# Designing an antibody Fv against ribosomal protein bS16

The target was bacterial small ribosomal subunit protein bS16.

Target sequence: MVKLRMQRGGKTHRPFYKIVATHGTRKRDGDYIERIGSYDSIVTPPKVTIDEAKALKWLSQGAQPSDTVKSLLRKAGILHKWRLTAKGMAAEEIQAEMEKWRAKQGEKAAAKRVKKTKALKKKTETKAEVKTEPAAPAAE

Starting Fv, numbered sequentially along each chain: VH: EVQLLESGGGLVQPGGSLRLSCAASGFTFSDYAMSWVRQAPGKGLEWVSAIDDDSSLIYYADSVKGRFTISRDNSKNTLYLQMNSLRDEDTAVYYCAKITPTYGGTALSDWGQGTLVTVSS VL: DIQMTQSPSSLSASVGDRVTITCQASQDISNYLNWYQQRPGKAPKLLIFEASNLHTGVPSRFSGSGSGTDFTFTISSLQPEDIATYYCQQVYKSPLTFGQGTKLEIK

Co-folded model of the target and the binder:
Amino acid sequence: MVKLRMQRGGKTHRPFYKIVATHGTRKRDGDYIERIGSYDSIVTPPKVTIDEAKALKWLSQGAQPSDTVKSLLRKAGILHKWRLTAKGMAAEEIQAEMEKWRAKQGEKAAAKRVKKTKALKKKTETKAEVKTEPAAPAAE
Amino acid sequence: EVQLLESGGGLVQPGGSLRLSCAASGFTFSDYAMSWVRQAPGKGLEWVSAIDDDSSLIYYADSVKGRFTISRDNSKNTLYLQMNSLRDEDTAVYYCAKITPTYGGTALSDWGQGTLVTVSS
Amino acid sequence: DIQMTQSPSSLSASVGDRVTITCQASQDISNYLNWYQQRPGKAPKLLIFEASNLHTGVPSRFSGSGSGTDFTFTISSLQPEDIATYYCQQVYKSPLTFGQGTKLEIK
């Protein structure tokens, strides 16, 4: 069974990982069939590079991604595209559906920013009310 | 090993009906879209129909729309093609094929041996 | 519908020859073209997907190239077992049409 997983890479002693296809029965970290990408966590947000064609090739052959790799493939839209191709769609339809998916991802990101802004505004207003109200009513 | 075995072909008169079956094994049938492709005697391949894994997407060639119905039973690992109002031009070997995803599209990765349908008066 | 036209309709070649078959689409299909081999009396077999990628287990003497409307299928050194009819198929837009086929014989 082929697995798609992260392997610690490089000589730099910094958080850098290769994303690789490996034999499931192999126990050695240095042996892999093919590198399909990289994950560099030194920058914020982490730099993720995935060769889509290689990833789709291994998925189509039944490779099992680790939870971490699956999350990365999902964020890149690769799992969605793979699902659409598995449904038997013509390429024109797949392209149209991927555009819809990307638009929905943009809507979700925008909605999250609005919720954060409202929460910050509500928190600021509550803090201001507490300071103002207890100090104000000391009359006479 | 993927295996696809078609059955149900035979001789039928114009206007008649036949139901083809394709028994699948060697892969998780419910994970893959499937297709029917036909080949008239001495002629080339003609795409007929496709159905996705859960029957939510179904496609037909214009030449068979309204007459043929593709379906599947995932609990029996079986693909079907119900053919009604058959015509002489429907005479062909009918192949069942597994659709596999590629990088951005699809391909017919595995094919059965075919079953012959002859429409003749 | 997208029409797929193969050339030539048939050809004869000797073992060891380089064989080239072309496929032309009636409109731009990018690289969404597959090639199939059908030996006499057998079901078709996938050889190449997305114009140039060999399917698992296919010998390296087979190759494909092209994009847009013009595609080429090549056998670098013909073998006796390559006697077959070869079909291209576009998978860009439904219906997923095939070319008319190219019959290859050994001299």

All structures and binding outcomes here were computed, and none was measured.

1. VL Y92I, in CDR-L3, was predicted to underperform the starting design by a wide margin. The tyrosine had made backbone hydrogen bonds with target A91 and E92 and packed against E92. With isoleucine, the complex could not be modelled reliably. A β-branched residue may suit this backbone pairing poorly, or the broad aromatic ring may have been needed against the target.

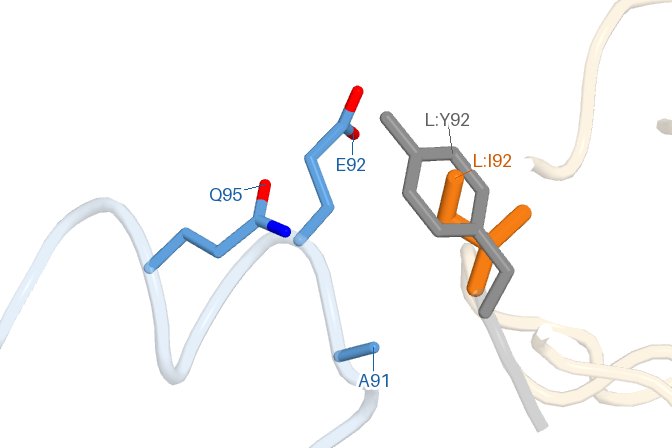
VL Y92I beside target A91, E92 and Q95, with the old side chain in gray, the new one in orange and target residues in blue. Dashes in these pictures mark polar contacts in a single prediction; the text follows the consensus of the predictions, so the two can differ.

2. For the neighboring VL V91T, the model indicated essentially unaltered binding. Threonine kept valine's backbone hydrogen bond with target A91. The two side chains are similar in shape and the contact ran through the main chain, which probably explains the tolerance. Valine was retained.

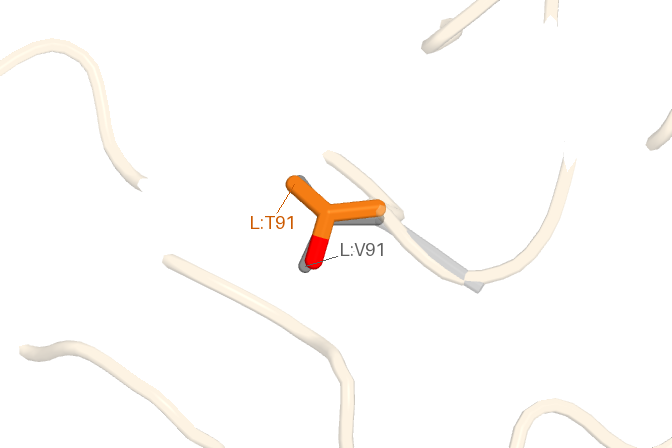
VL V91T, with no target residue close enough to be drawn.

3. VL Y32P, when placed in CDR-L1 of the running best, shifted predicted binding unfavorably. Proline still lay against target A91, but it had no hydroxyl to maintain the hydrogen bond to target Q95. VH Y103 also lost its packing on target K57, so the disturbance seemed to extend beyond the mutated loop. The tyrosine stayed.

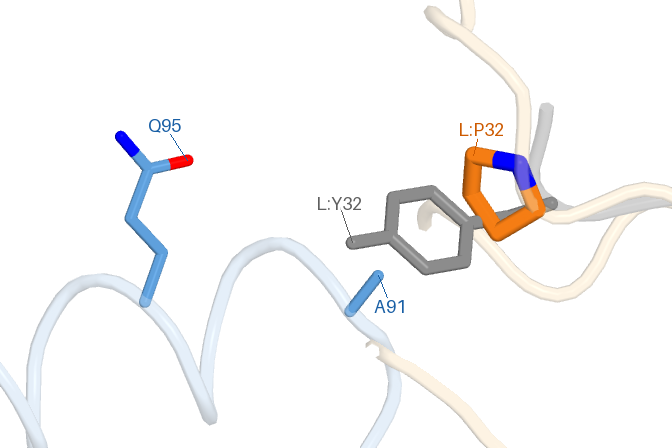
VL Y32P with target A91 and Q95.

4. With VH A33N, VH D52W and VL K93R together, the Fv was predicted to bind far less tightly. In CDR-H1, A33 had made a backbone hydrogen bond with target A86 and packed on target K87. In CDR-H2, D52 had packed and formed a salt bridge with the same lysine, while VL K93 had rested against target E92. The variant gave no dependable pose. Two larger side chains may have crowded the lysine, but no mutation could be blamed individually, and all three were dropped.

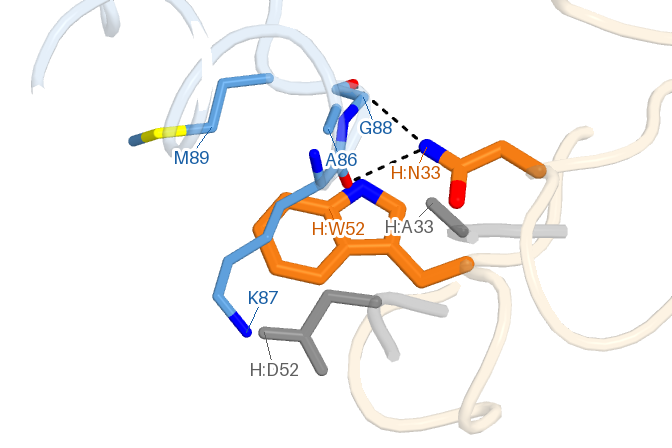
VH A33N and D52W with target A86, K87, G88 and M89.

5. VH T106I, in CDR-H3, outperformed the running best in the prediction. Threonine had packed only on target G88, whereas isoleucine reached target T85 as well. Glycine leaves the backbone exposed, and a larger nonpolar side chain plausibly covered that surface better. Although VH Y103 lost its packing on target A53, this variant became the running best.

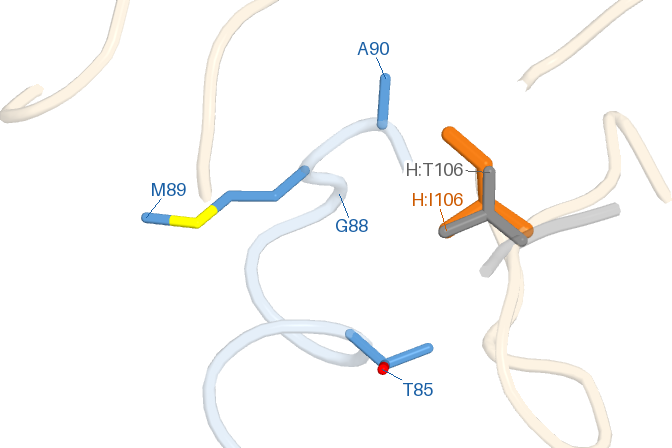
VH T106I with target T85, G88, M89 and A90.

6. For VH A33L, VH T102H and VL Y92P combined, the model indicated severely impaired binding. In the running best, A33 had only grazed target A86, K87 and G88, and T102 had only brushed target L56, S60, W82 and T85. VL Y92 had both packed against and made backbone hydrogen bonds with target A91 and E92. No credible pose emerged for the variant. Proline, which lacks an amide hydrogen and constrains the backbone, was a reasonable suspect, though the VH mutations may have contributed. None was kept.

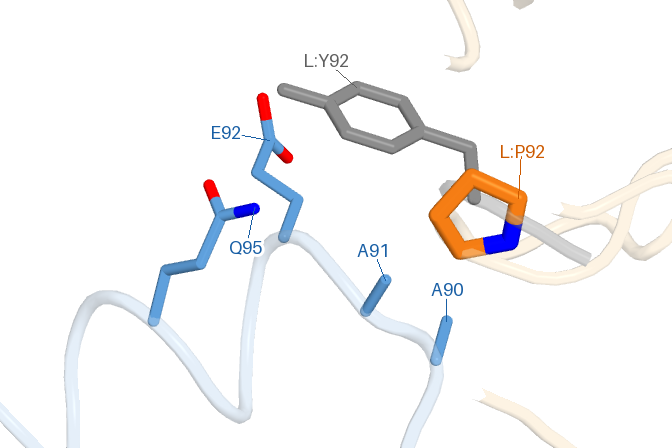
VL Y92P laid onto the earlier design's pose, with target A90, A91, E92 and Q95.

7. VH G104T, when placed in CDR-H3, left predicted binding about where it was. Glycine had made glancing contact with target L56, T85 and I94, and threonine did so with only the first two. There appeared to be room for a small side chain, but it found no firm packing, and the running best kept its glycine.

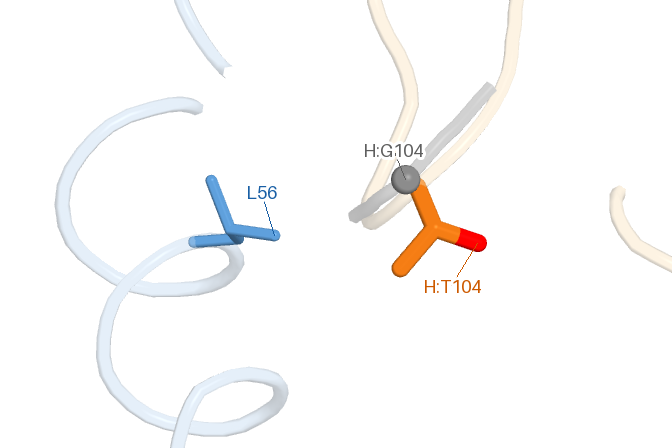
VH G104T with target L56.

8. With VH T102R, the Fv was predicted to bind more tightly. Like the threonine before it, this CDR-H3 arginine made only marginal contact with target L56, S60, W82 and T85, so the contacts did not explain the gain. The mutation was carried forward in the new running best.

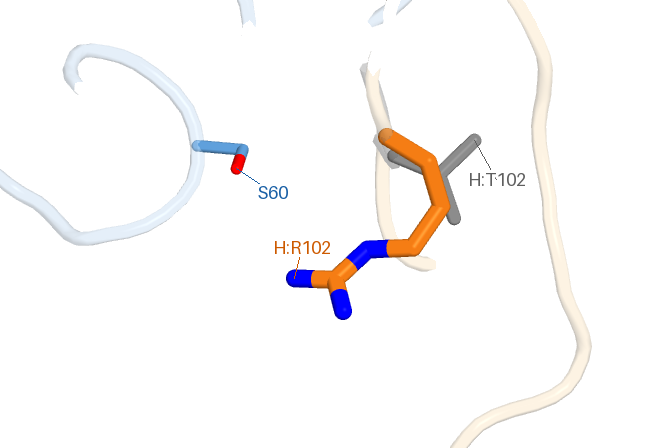
VH T102R with target S60.

9. A variant combining VH T100S, G104T and L108F was predicted to perform much like the running best. Positions 100 and 108 of CDR-H3 had no persistent contact with the target before or after mutation. T104 now packed on target L56, which glycine had merely skimmed, but the set brought no net benefit and was not adopted.

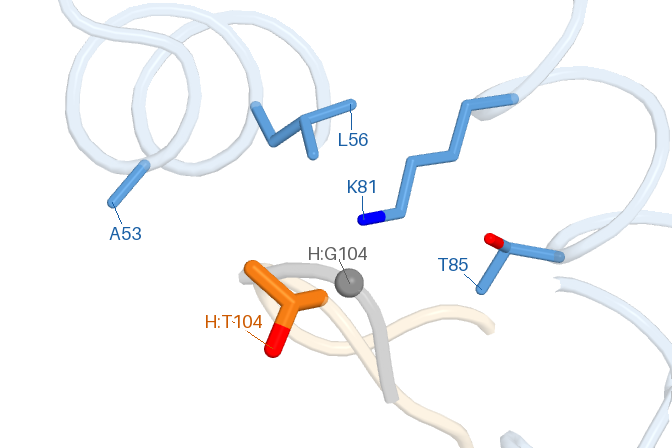
VH G104T with target A53, L56, K81 and T85.

10. For VH P101L, the model indicated greatly impaired binding. The proline had packed against target W82, T85 and A86, and the leucine variant could not be placed with confidence. Proline's compact ring probably fitted this helical surface while also holding CDR-H3 in shape, and a longer, more flexible leucine may have done neither. Proline stayed.

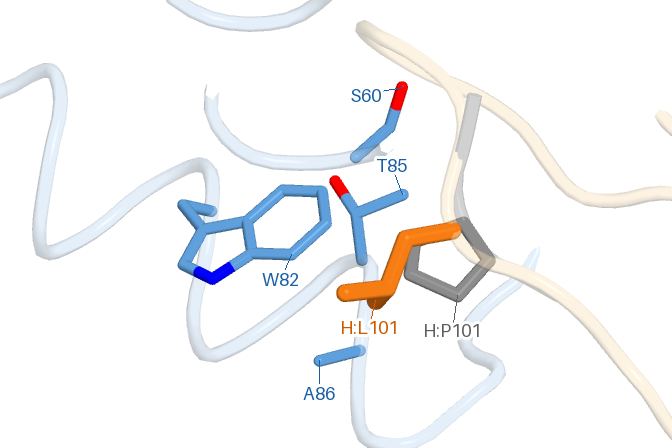
VH P101L laid onto the earlier design's pose, with target S60, W82, T85 and A86.

11. VH G104E, when placed in the running best, shifted predicted binding sharply for the worse. Glycine's light contacts with target L56, T85 and I94 gave way to an unreliable pose. Since threonine had been tolerated, the position did not strictly require glycine. More likely, glutamate was too long, or its charge too costly to bury against a largely nonpolar patch. It was discarded.

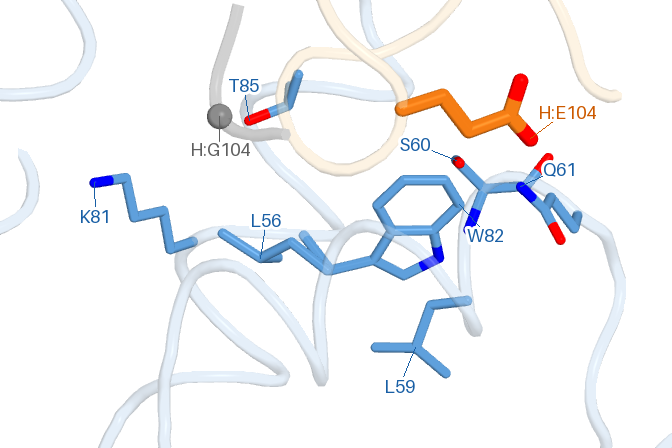
VH G104E laid onto the earlier design's pose, with target L56, L59, S60, Q61, K81, W82 and T85.

12. With VL Y92R, the Fv appeared in the model to bind less tightly. Arginine preserved both backbone hydrogen bonds and the packing on target E92, but lost the packing on target A91 and formed no salt bridge with the glutamate. Taken with the isoleucine and proline variants, this suggested that the position needed both a compatible backbone and the coverage of a ring. Tyrosine was retained.

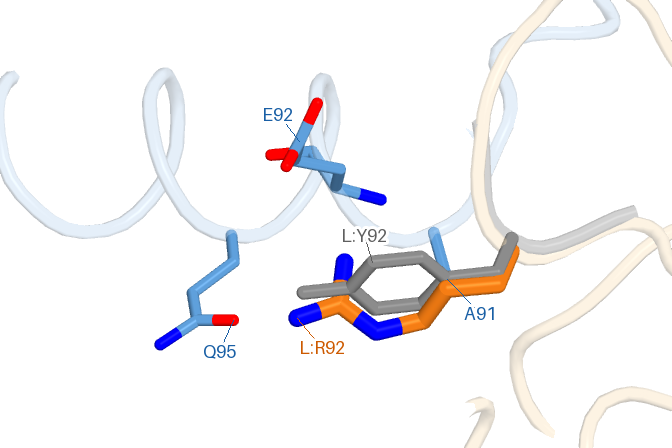
VL Y92R with target A91, E92 and Q95.

13. VH G105I was predicted to underperform the running best. Both residues made only slight contact with target T85, so the interface offered no explanation. CDR-H3 may have needed glycine's backbone freedom here, and the glycine was kept.

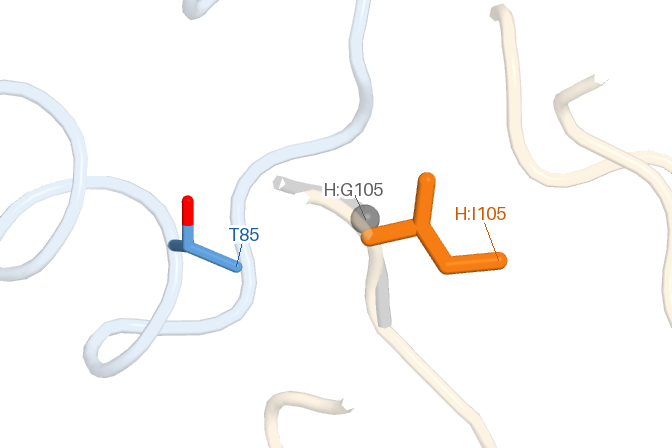
VH G105I with target T85.

14. For VH D52S, G104T and I106Y together, the model indicated improved binding. Y106 kept isoleucine's packing on target T85 and G88, extended it to target M89 and hydrogen-bonded to the G88 backbone. T104 packed on target A53 and L56, where glycine had made no firm contact. S52 still lay against target K87 but gave up the aspartate's salt bridge.

The surrounding contacts shifted too. VH A33 packed on target K87, VH D54 gained a salt bridge with target R83, and VH Y103 gained a backbone hydrogen bond to target S60. Meanwhile, VH D53 lost its salt bridge with target K87, and VH P101 its packing on target T85. The tyrosine was an attractive explanation, particularly as G104T alone had been neutral, but the gain could only be credited to the set. All three were carried forward.

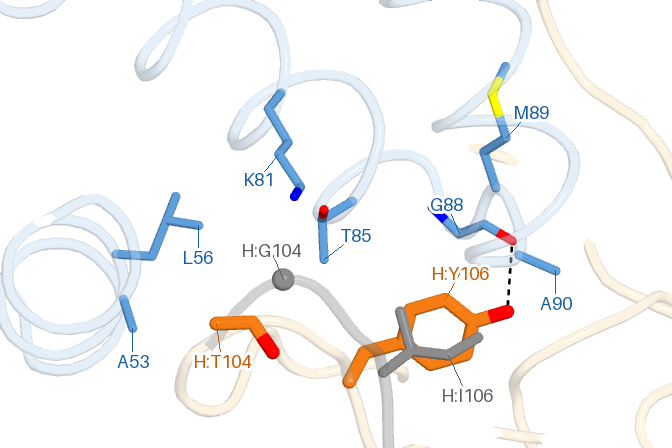
VH I106Y and G104T with target A53, L56, K81, T85, G88, M89 and A90.

That variant was the best overall, with a confidently modelled interface and predicted binding far better than the start. It differed from the starting Fv by VH D52S, T102R, G104T and T106Y, with VL unchanged.

Final design: VH: EVQLLESGGGLVQPGGSLRLSCAASGFTFSDYAMSWVRQAPGKGLEWVSAISDDSSLIYYADSVKGRFTISRDNSKNTLYLQMNSLRDEDTAVYYCAKITPRYTGYALSDWGQGTLVTVSS VL: DIQMTQSPSSLSASVGDRVTITCQASQDISNYLNWYQQRPGKAPKLLIFEASNLHTGVPSRFSGSGSGTDFTFTISSLQPEDIATYYCQQVYKSPLTFGQGTKLEIK

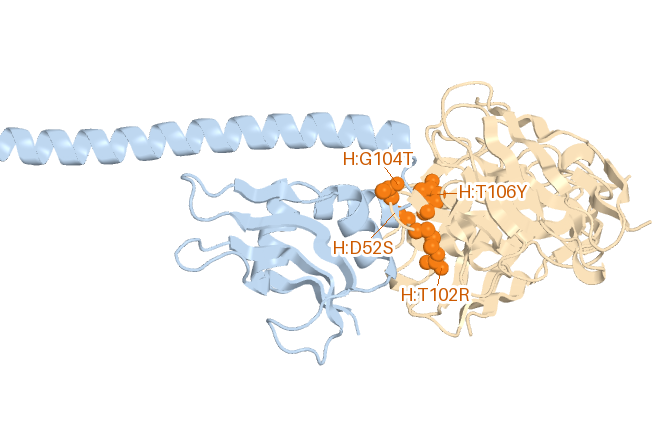
The whole final complex, with the target in pale blue, the Fv in pale orange and side chains that differ from the start as orange spheres.

On this target, the predictions favored a binder that surrounded the G88–A90 loop and the helices on either side. Target K87 was enclosed by VH A33, S52 and L57, with a hydrogen bond from VH S56 and a salt bridge from VH D54. VH D53 and D54 both paired with target R83. This basic patch suited small and acidic residues, although an acid at VH 52 was dispensable. Beyond the loop, VH Y59 hydrogen-bonded to target E93, and VL V91 and Y92 paired with the target backbone at A91 and E92. Tyrosine was preferred at VL 92 and also at VL 32, even though the latter's hydrogen bond to target Q95 did not persist in the final model.

In CDR-H3, the predictions favored proline at VH 101 against target W82 and A86, arginine at 102 for reasons that remained unclear, a small uncharged residue at 104 beside target L56, and glycine at 105. VH Y103 lay against target K57, and VH 106 benefited from a larger hydrophobic or aromatic side chain over target T85 and G88. The changes to avoid were leucine at VH 101, glutamate at VH 104, isoleucine at VH 105 and the tested replacements of VL Y32 and Y92. Added bulk at VH 33 and 52 was also suspect, though it was only ever tried alongside other mutations.